# Engineering a nanobody against a maltose acetyltransferase domain

The target was a maltose acetyltransferase domain-containing protein from Eubacteriales: MNTLDIMKHPAAYVSGYENTPTEEQNRAKQLCWEYNRTAPNEQEKRRSILQTLLGTCSPMTGIEPDFHCDYGFNIHTHGLAVINYNCVILDTSPVNIDVSR

The starting nanobody was: QVQLVESGGGLVQAGGSLRLSCAASGSISNIIAIGWYRQAPGKQRELVAVISIDGLTDYADSVEGRSTISSDNAKNTVYLQLSSLKPEDTAVYYCNAVKRISRHRRDFIPYWGQGTQVTVSS

Computed backbone of the complex, before any changes:
């Protein structure tokens, strides 16, 4: 079981710098950088970036820039999900976001 | 105050179907989404399906392709049709409505029904 498989498990944790998935971190940084440069009226582009970045992206997901996360693949939005301005999510383990939870 | 009344639960054999209904009443202006969550014994409450006032829907993977959420705005009622039911669908099903508090802030209040038991026997 590699580090990525461990990080996707609800009780998982990763120790040591040499075991962190740097490629996935850099992917998230690039996508967040692109997201944070979108204009407010570029809603389709914003949705496309979030669909690429997040592990699960509900059609009713709204994120106000600026947004940052470590990986993106461990962030799962369900139903109505709203993330306000200047949020940082350190998704070293799965994070589930739903306004009703 | 928002009141949510669920109906349609019960005992059904695997492969069967049920239609759950959620009637909303009270201060229902500014409700922007109504959905269904379920909680099986020993598990966390999970989304099943939700429909927004704009008609967008979201479904849990576990029920995708076997469930349909719809609304009847004249009756302030949301329906969840479940088909091809499996024993793992056994849970208490809760209606949920989300009300937006303020247009200037993205603040929301969830309201919950009392729940209706769905039991799927093999």
């Amino acid at each position: 079981m590699n580090t990525l498989d461990i990080m996707k498990h609800p009780a998982a944790y990763v120790s040591g710098y040499e075991n962190t998935p740097t490629e996935e971190q850099n992917r998230a940084k690039q996508l967040c950088w692109e997201y944070n440069r979108t204009a407010p009226n570029e809603q389709e582009k914003r949705r496309s970036i979030l669909q690429t970045l997040l592990g699960t992206c509900s059609p009713m997901t709204g994120i106000e820039p600026d947004f940052h996360c470590d990986y993106g693949f461990n962030i799962h939005t369900h139903g109505l999900a709203v993330i306000n301005y200047n949020c940082v999510i350190l998704d070293t383990s799965p994070v589930n976001i739903d306004v009703s939870r | 105050q928002v009141q949510l009344v669920e109906s349609g639960g019960g005992l059904v054999q695997a492969g069967g179907s049920l239609r759950l209904s959620c009637a909303a009443s009270g201060s229902i202006s500014n409700i922007i989404a109504i959905g269904w969550y379920r909680q099986a014994p020993g598990k966390q409450r999970e989304l099943v399906a939700v429909i927004s006032i704009d008609g967008l829907t979201d479904y849990a993977d576990s029920v995708e392709g076997r469930s349909t959420i719809s609304s009847d705005n004249a009756k302030n009622t949301v329906y969840l049709q479940l088909s091809s039911l499996k024993p793992e669908d056994t849970a208490v099903y809760y209606c949920n409505a989300v009300k937006r508090i303020s247009r200037h802030r993205r603040d929301f209040i969830p309201y919950w029904g009392q729940g209706t038991q769905v039991t799927v026997s093999s």

Residues are numbered sequentially along each chain, not by an antibody scheme. All structures were computer models, and all effects on binding were predicted from them rather than measured.

The site consisted mostly of target loops, with H78 and V82 on strands. The nanobody's CDR2 lay against target S58, P59, M60 and G79. CDR3 covered the hydrophobic target residues L80, V82 and V99 and reached the acidic E64, while CDR1 also touched L80. The framework met target H78, D98, S100 and R101.

Each mutant was made from the best design so far, called the template, and compared with it.

## CDR2 and the base of CDR3

The L56I/V98I mutant was a poorer predicted binder than the starting nanobody, which remained the template. In CDR2, L56 had rested on target M60, whereas I56 met P59 instead. In CDR3, I98 kept the valine's contact with target L80 and added V99. The added packing may not have made up for the lost methionine contact, although either mutation could have been responsible.

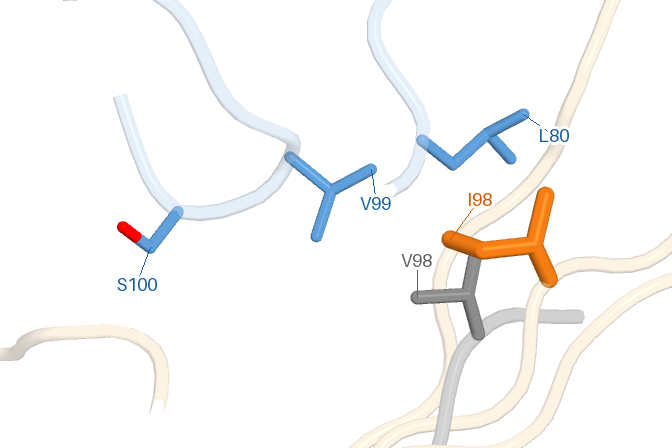
Binder V98I beside target L80, V99 and S100, with the old side chain gray, the new one orange and target residues blue. These views use one predicted model apiece and draw its polar contacts as dashes; the description keeps to bonds found in a majority of the models.

L56I with D58G was predicted to be severely damaging. Binder D58 had fitted against target S58, P59 and G79, hydrogen-bonding to S58 and the G79 backbone. The mutant could not be placed reliably on the target, so its contacts were unknown. Glycine has no side chain to make such interactions and may also have loosened CDR2.

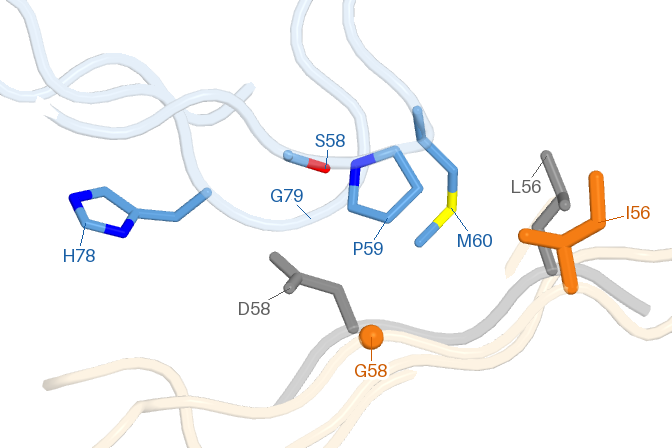
Binder D58G and L56I, overlaid on the template's pose, near target S58, P59, M60 and G79.

T57P with V98P gave a much poorer predicted binder. Binder T57 had only grazed target P59 and M60, while V98 had leaned on L80. No dependable model of the complex emerged. Proline restricts the backbone and removes an amide hydrogen, so either mutation might have distorted the binding surface.

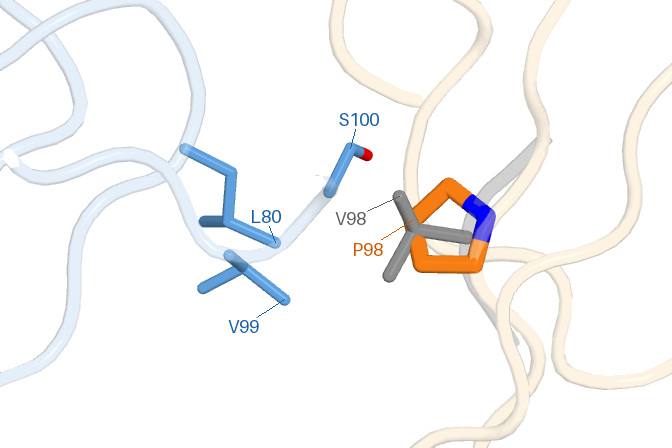
Binder V98P, superimposed on the template's pose, beside target L80, V99 and S100.

## CDR3 and the hydrophobic patch

H104R and R106K, both in CDR3, were together predicted to be advantageous, and this mutant became the template. Position 104 had no persistent target contact before or after. K106, like the arginine, lay along target E64 and V82 and formed a salt bridge with E64. Both side chains suit such a site, offering a hydrocarbon stem and a positive tip, so the contacts did not explain the gain.

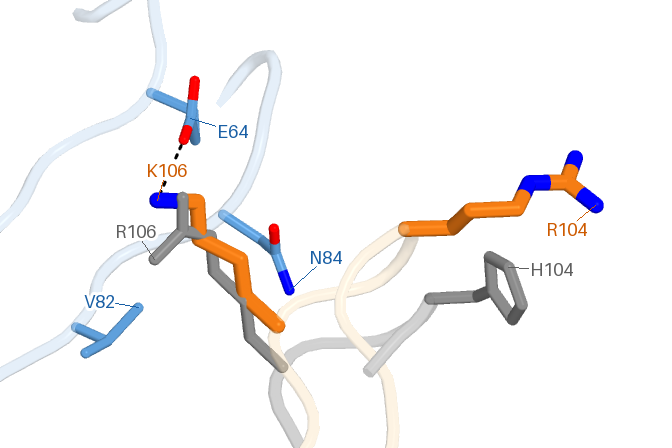
Binder R106K and H104R, shown with target E64, V82 and N84.

Combining V98W with R105N was predicted to be highly damaging. In the template, binder V98 touched target L80, and the backbone of R105 hydrogen-bonded to target N84. The mutant's binding mode was unresolved. Tryptophan may have been too bulky for the valine's place, though a cost from R105N could not be excluded.

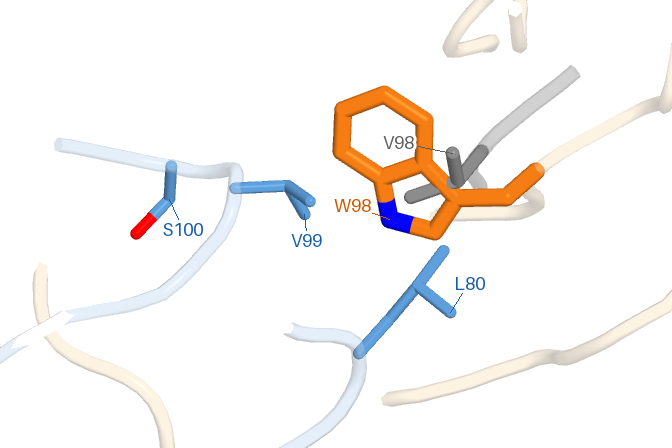
Binder V98W next to target L80, V99 and S100.

The I32D/F108M mutant was a poorer predicted binder. In CDR1, I32 had packed against target L80, which D32 scarcely reached. The ring of binder F108 had spanned target L80, V82 and V99, but methionine retained only V82. Both mutations reduced coverage of the hydrophobic patch, and one put a charge beside it, which plausibly accounted for the loss.

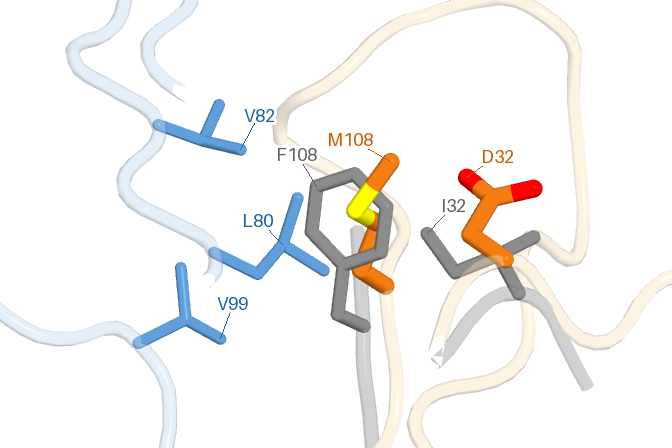
Binder F108M and I32D at target L80, V82 and V99.

N96Y paired with F108R produced a far poorer predicted binder. Binder N96 had hydrogen-bonded to target S100, and F108 had covered the hydrophobic patch. With no trustworthy placement of the mutant, the cause could only be inferred: tyrosine may have crowded a small polar site, and arginine would have brought a charge to a nonpolar surface.

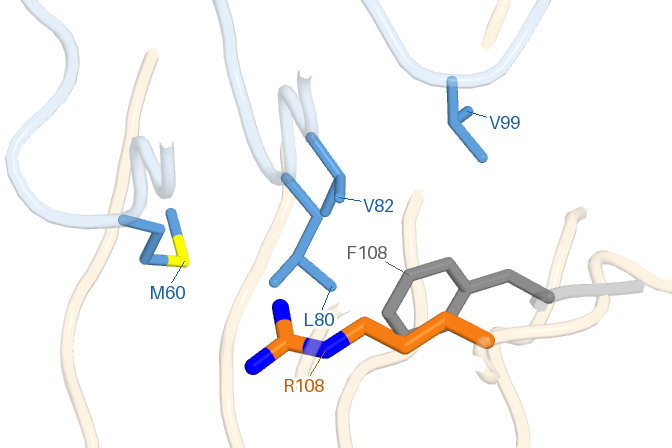
Binder F108R among target M60, L80, V82 and V99.

## Across the three binding loops

D58E with R105A was predicted to be strongly damaging. The template's D58 sat against target S58, P59 and G79 and bonded to the G79 backbone, while R105 bonded to target N84. Modelling gave no reliable arrangement for the mutant. Alanine could in principle keep a bond made through the backbone, which cast some suspicion on the longer glutamate, but the effects were not separated.

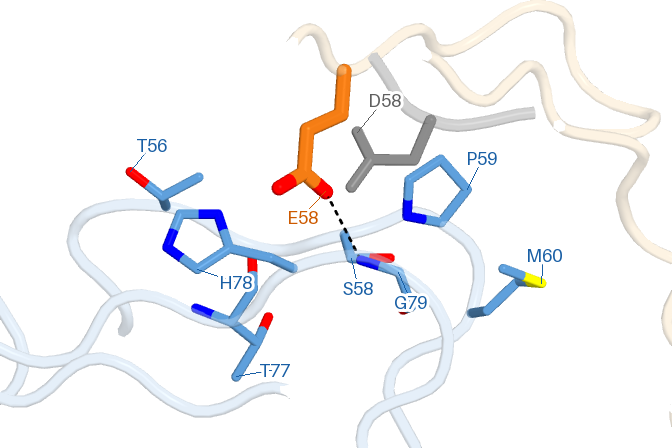
Binder D58E near target S58, P59, M60, H78 and G79.

The K106I/F108Y mutant was a poorer predicted binder. I106 gave up target V82 and the E64 salt bridge, touching N84 and Y85 instead, and Y108 kept only V82 of the patch. Elsewhere, binder Y37 gained target V99 but lost its hydrogen bond to D98, while binder L56 and D58 lost contact with target M60 and S58, respectively. Such scattered changes suggested that the whole interface had shifted.

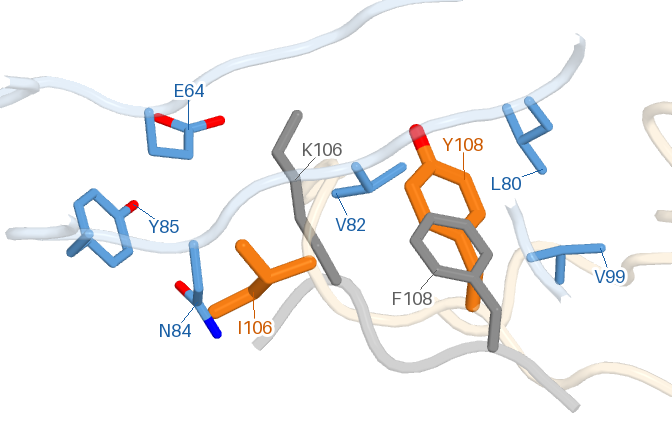
Binder K106I and F108Y with target E64, L80, V82, N84, Y85 and V99.

I34M in CDR1 and R100L in CDR3 yielded a better predicted binder, and both were carried forward. Neither position made lasting contact with the target, before or after mutation, but binder K106 gained packing against target N84. An indirect effect on loop shape was possible, although the contacts did not reveal which mutation mattered.

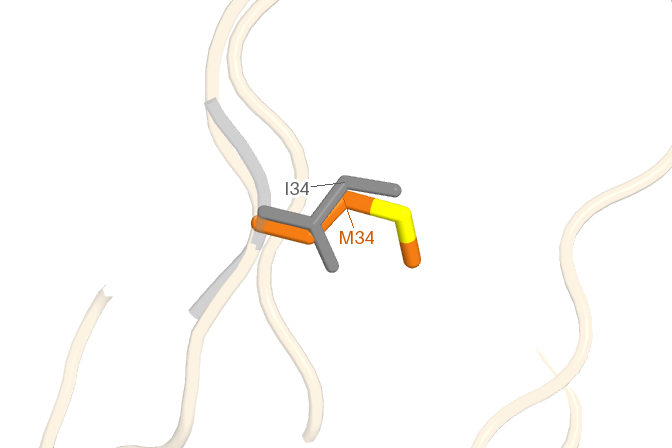
Binder I34M, with no target residue close enough to be drawn.

L56Y together with F108W was predicted to be very damaging. Binder L56 had lain across target P59 and M60, and F108 across L80, V82 and V99. The mutant found no convincing position on the target. Both mutations enlarged side chains that were already packed, so crowding at either site was a reasonable explanation.

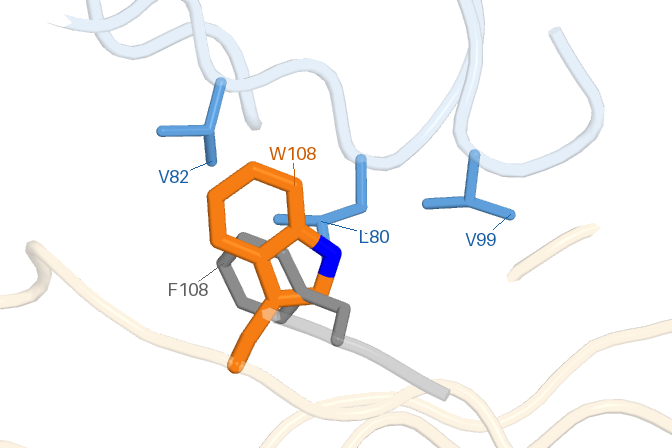
Binder F108W beside target L80, V82 and V99.

The D58E/V98L mutant was a much poorer predicted binder. Its model was too uncertain to show whether binder position 58 still bonded to target G79, or position 98 still met target L80. Each mutation preserved chemical character while adding a carbon, suggesting that length or shape mattered at one or both sites.

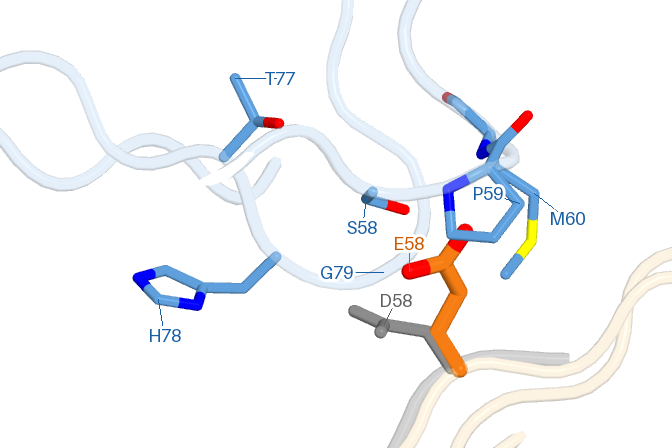
Binder D58E, laid over the template's pose, near target S58, P59, H78 and G79.

D58E combined with F108L was predicted to be severely damaging. Binder E58 hydrogen-bonded to target S58 and the G79 backbone, with some of its packing moved from G79 to H78. L108 still reached target L80, V82 and V99, and binder Y37 lost a contact with target R101. These modest changes did not readily explain so large a loss, though retained contacts can conceal a less comfortable fit.

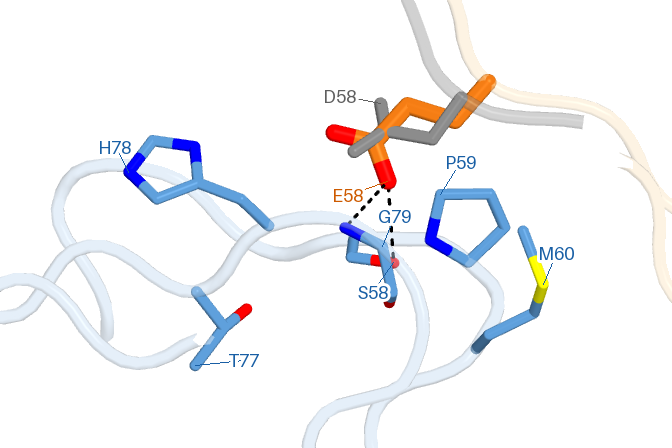
Binder D58E alongside target S58, P59, H78 and G79.

## Around target L80, S100 and E64

I32L with V98T was predicted to be advantageous, and the mutant became the template. L32 only brushed target L80, where isoleucine had packed. T98 kept its own contact with L80 and added a hydrogen bond to target S100, while binder N96 and W112 lost their contacts with that serine. Threonine resembles valine in shape but carries a hydroxyl, which may have suited this boundary between nonpolar and polar surface. Its contribution was not isolated from that of I32L.

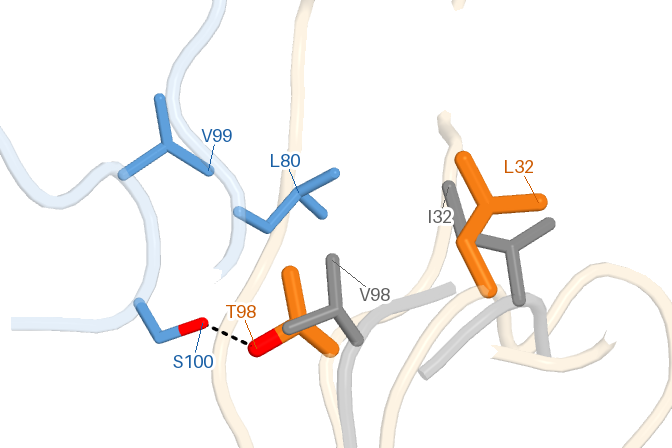
Binder V98T and I32L near target L80, V99 and S100.

The T98V/F108Y mutant was a poorer predicted binder. Valine still touched target L80 but could not hydrogen-bond to S100, and binder N96 and W112 regained their contacts there. Y108 covered target L80, V82 and V99 as phenylalanine had. The cost may have come from removing a hydroxyl beside a serine, adding one near a hydrophobic patch, or both.

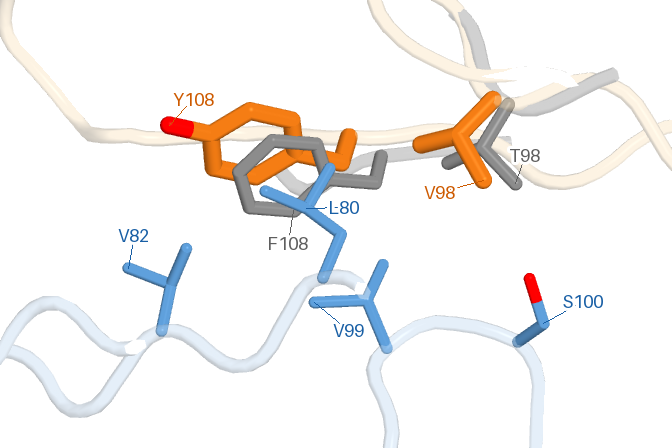
Binder F108Y and T98V with target L80, V82, V99 and S100.

T98D with K106W was predicted to be highly damaging. Binder D98 bonded to target S100 but placed a carboxylate against the nonpolar L80 and V99. W106 kept the lysine's packing on target E64, V82 and N84, with a hydrogen bond to E64 replacing the salt bridge. Binder A33, N96 and W112 gained contacts, while Y37, R45 and D58 lost some. Partly burying an acid and losing a charge pair were both plausible causes.

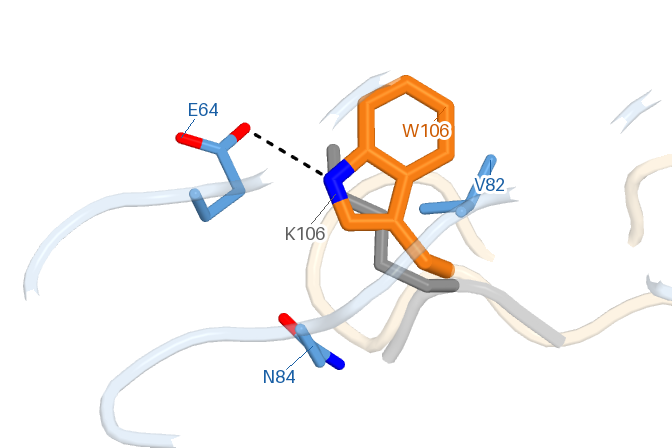
Binder K106W against target E64, V82 and N84.

## The interface as a whole

The best design carried I32L, I34M, V98T, R100L, H104R and R106K. It was a far better predicted binder than the starting nanobody, and its interface was modelled with confidence.

Its sequence was: QVQLVESGGGLVQAGGSLRLSCAASGSISNILAMGWYRQAPGKQRELVAVISIDGLTDYADSVEGRSTISSDNAKNTVYLQLSSLKPEDTAVYYCNATKLISRRRKDFIPYWGQGTQVTVSS

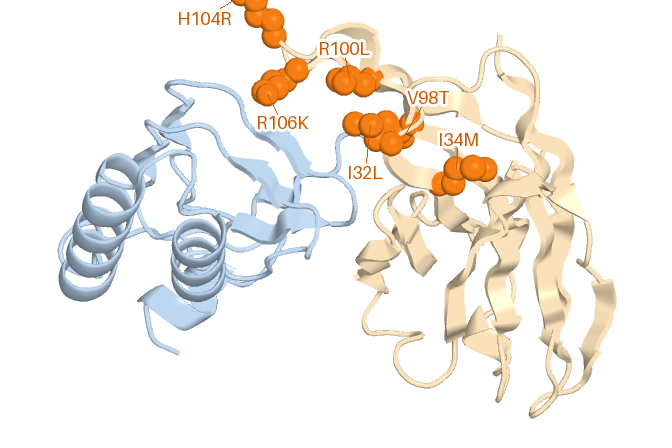
The final complex, with the target pale blue, the binder pale orange and the side chains that differ from the start as orange spheres.

Because mutations came in pairs, preferences at single positions remained inferences. In CDR3, the predictions favored phenylalanine at 108 over target L80, V82 and V99, a flexible positive side chain such as lysine at 106 beside target E64, and a small, neutral threonine at 98 between target L80 and S100. In CDR2, they favored aspartate at 58 against the target G79 backbone and leucine at 56 on target P59 and M60. Binder Y37, Q44, R45, L47, V50, S52 and P110 supplied further contacts but were never varied, and the R105 backbone held target N84.

The predictions disfavored glycine or glutamate at binder position 58, larger, acidic or proline residues at 98, uncharged residues at 106, and every replacement tried for F108. They favored preserving the shape and charge of these main contacts, with close substitutions at 98 and 106 and further changes at positions 32, 34, 100 and 104, which in the final design touched the target little or not at all.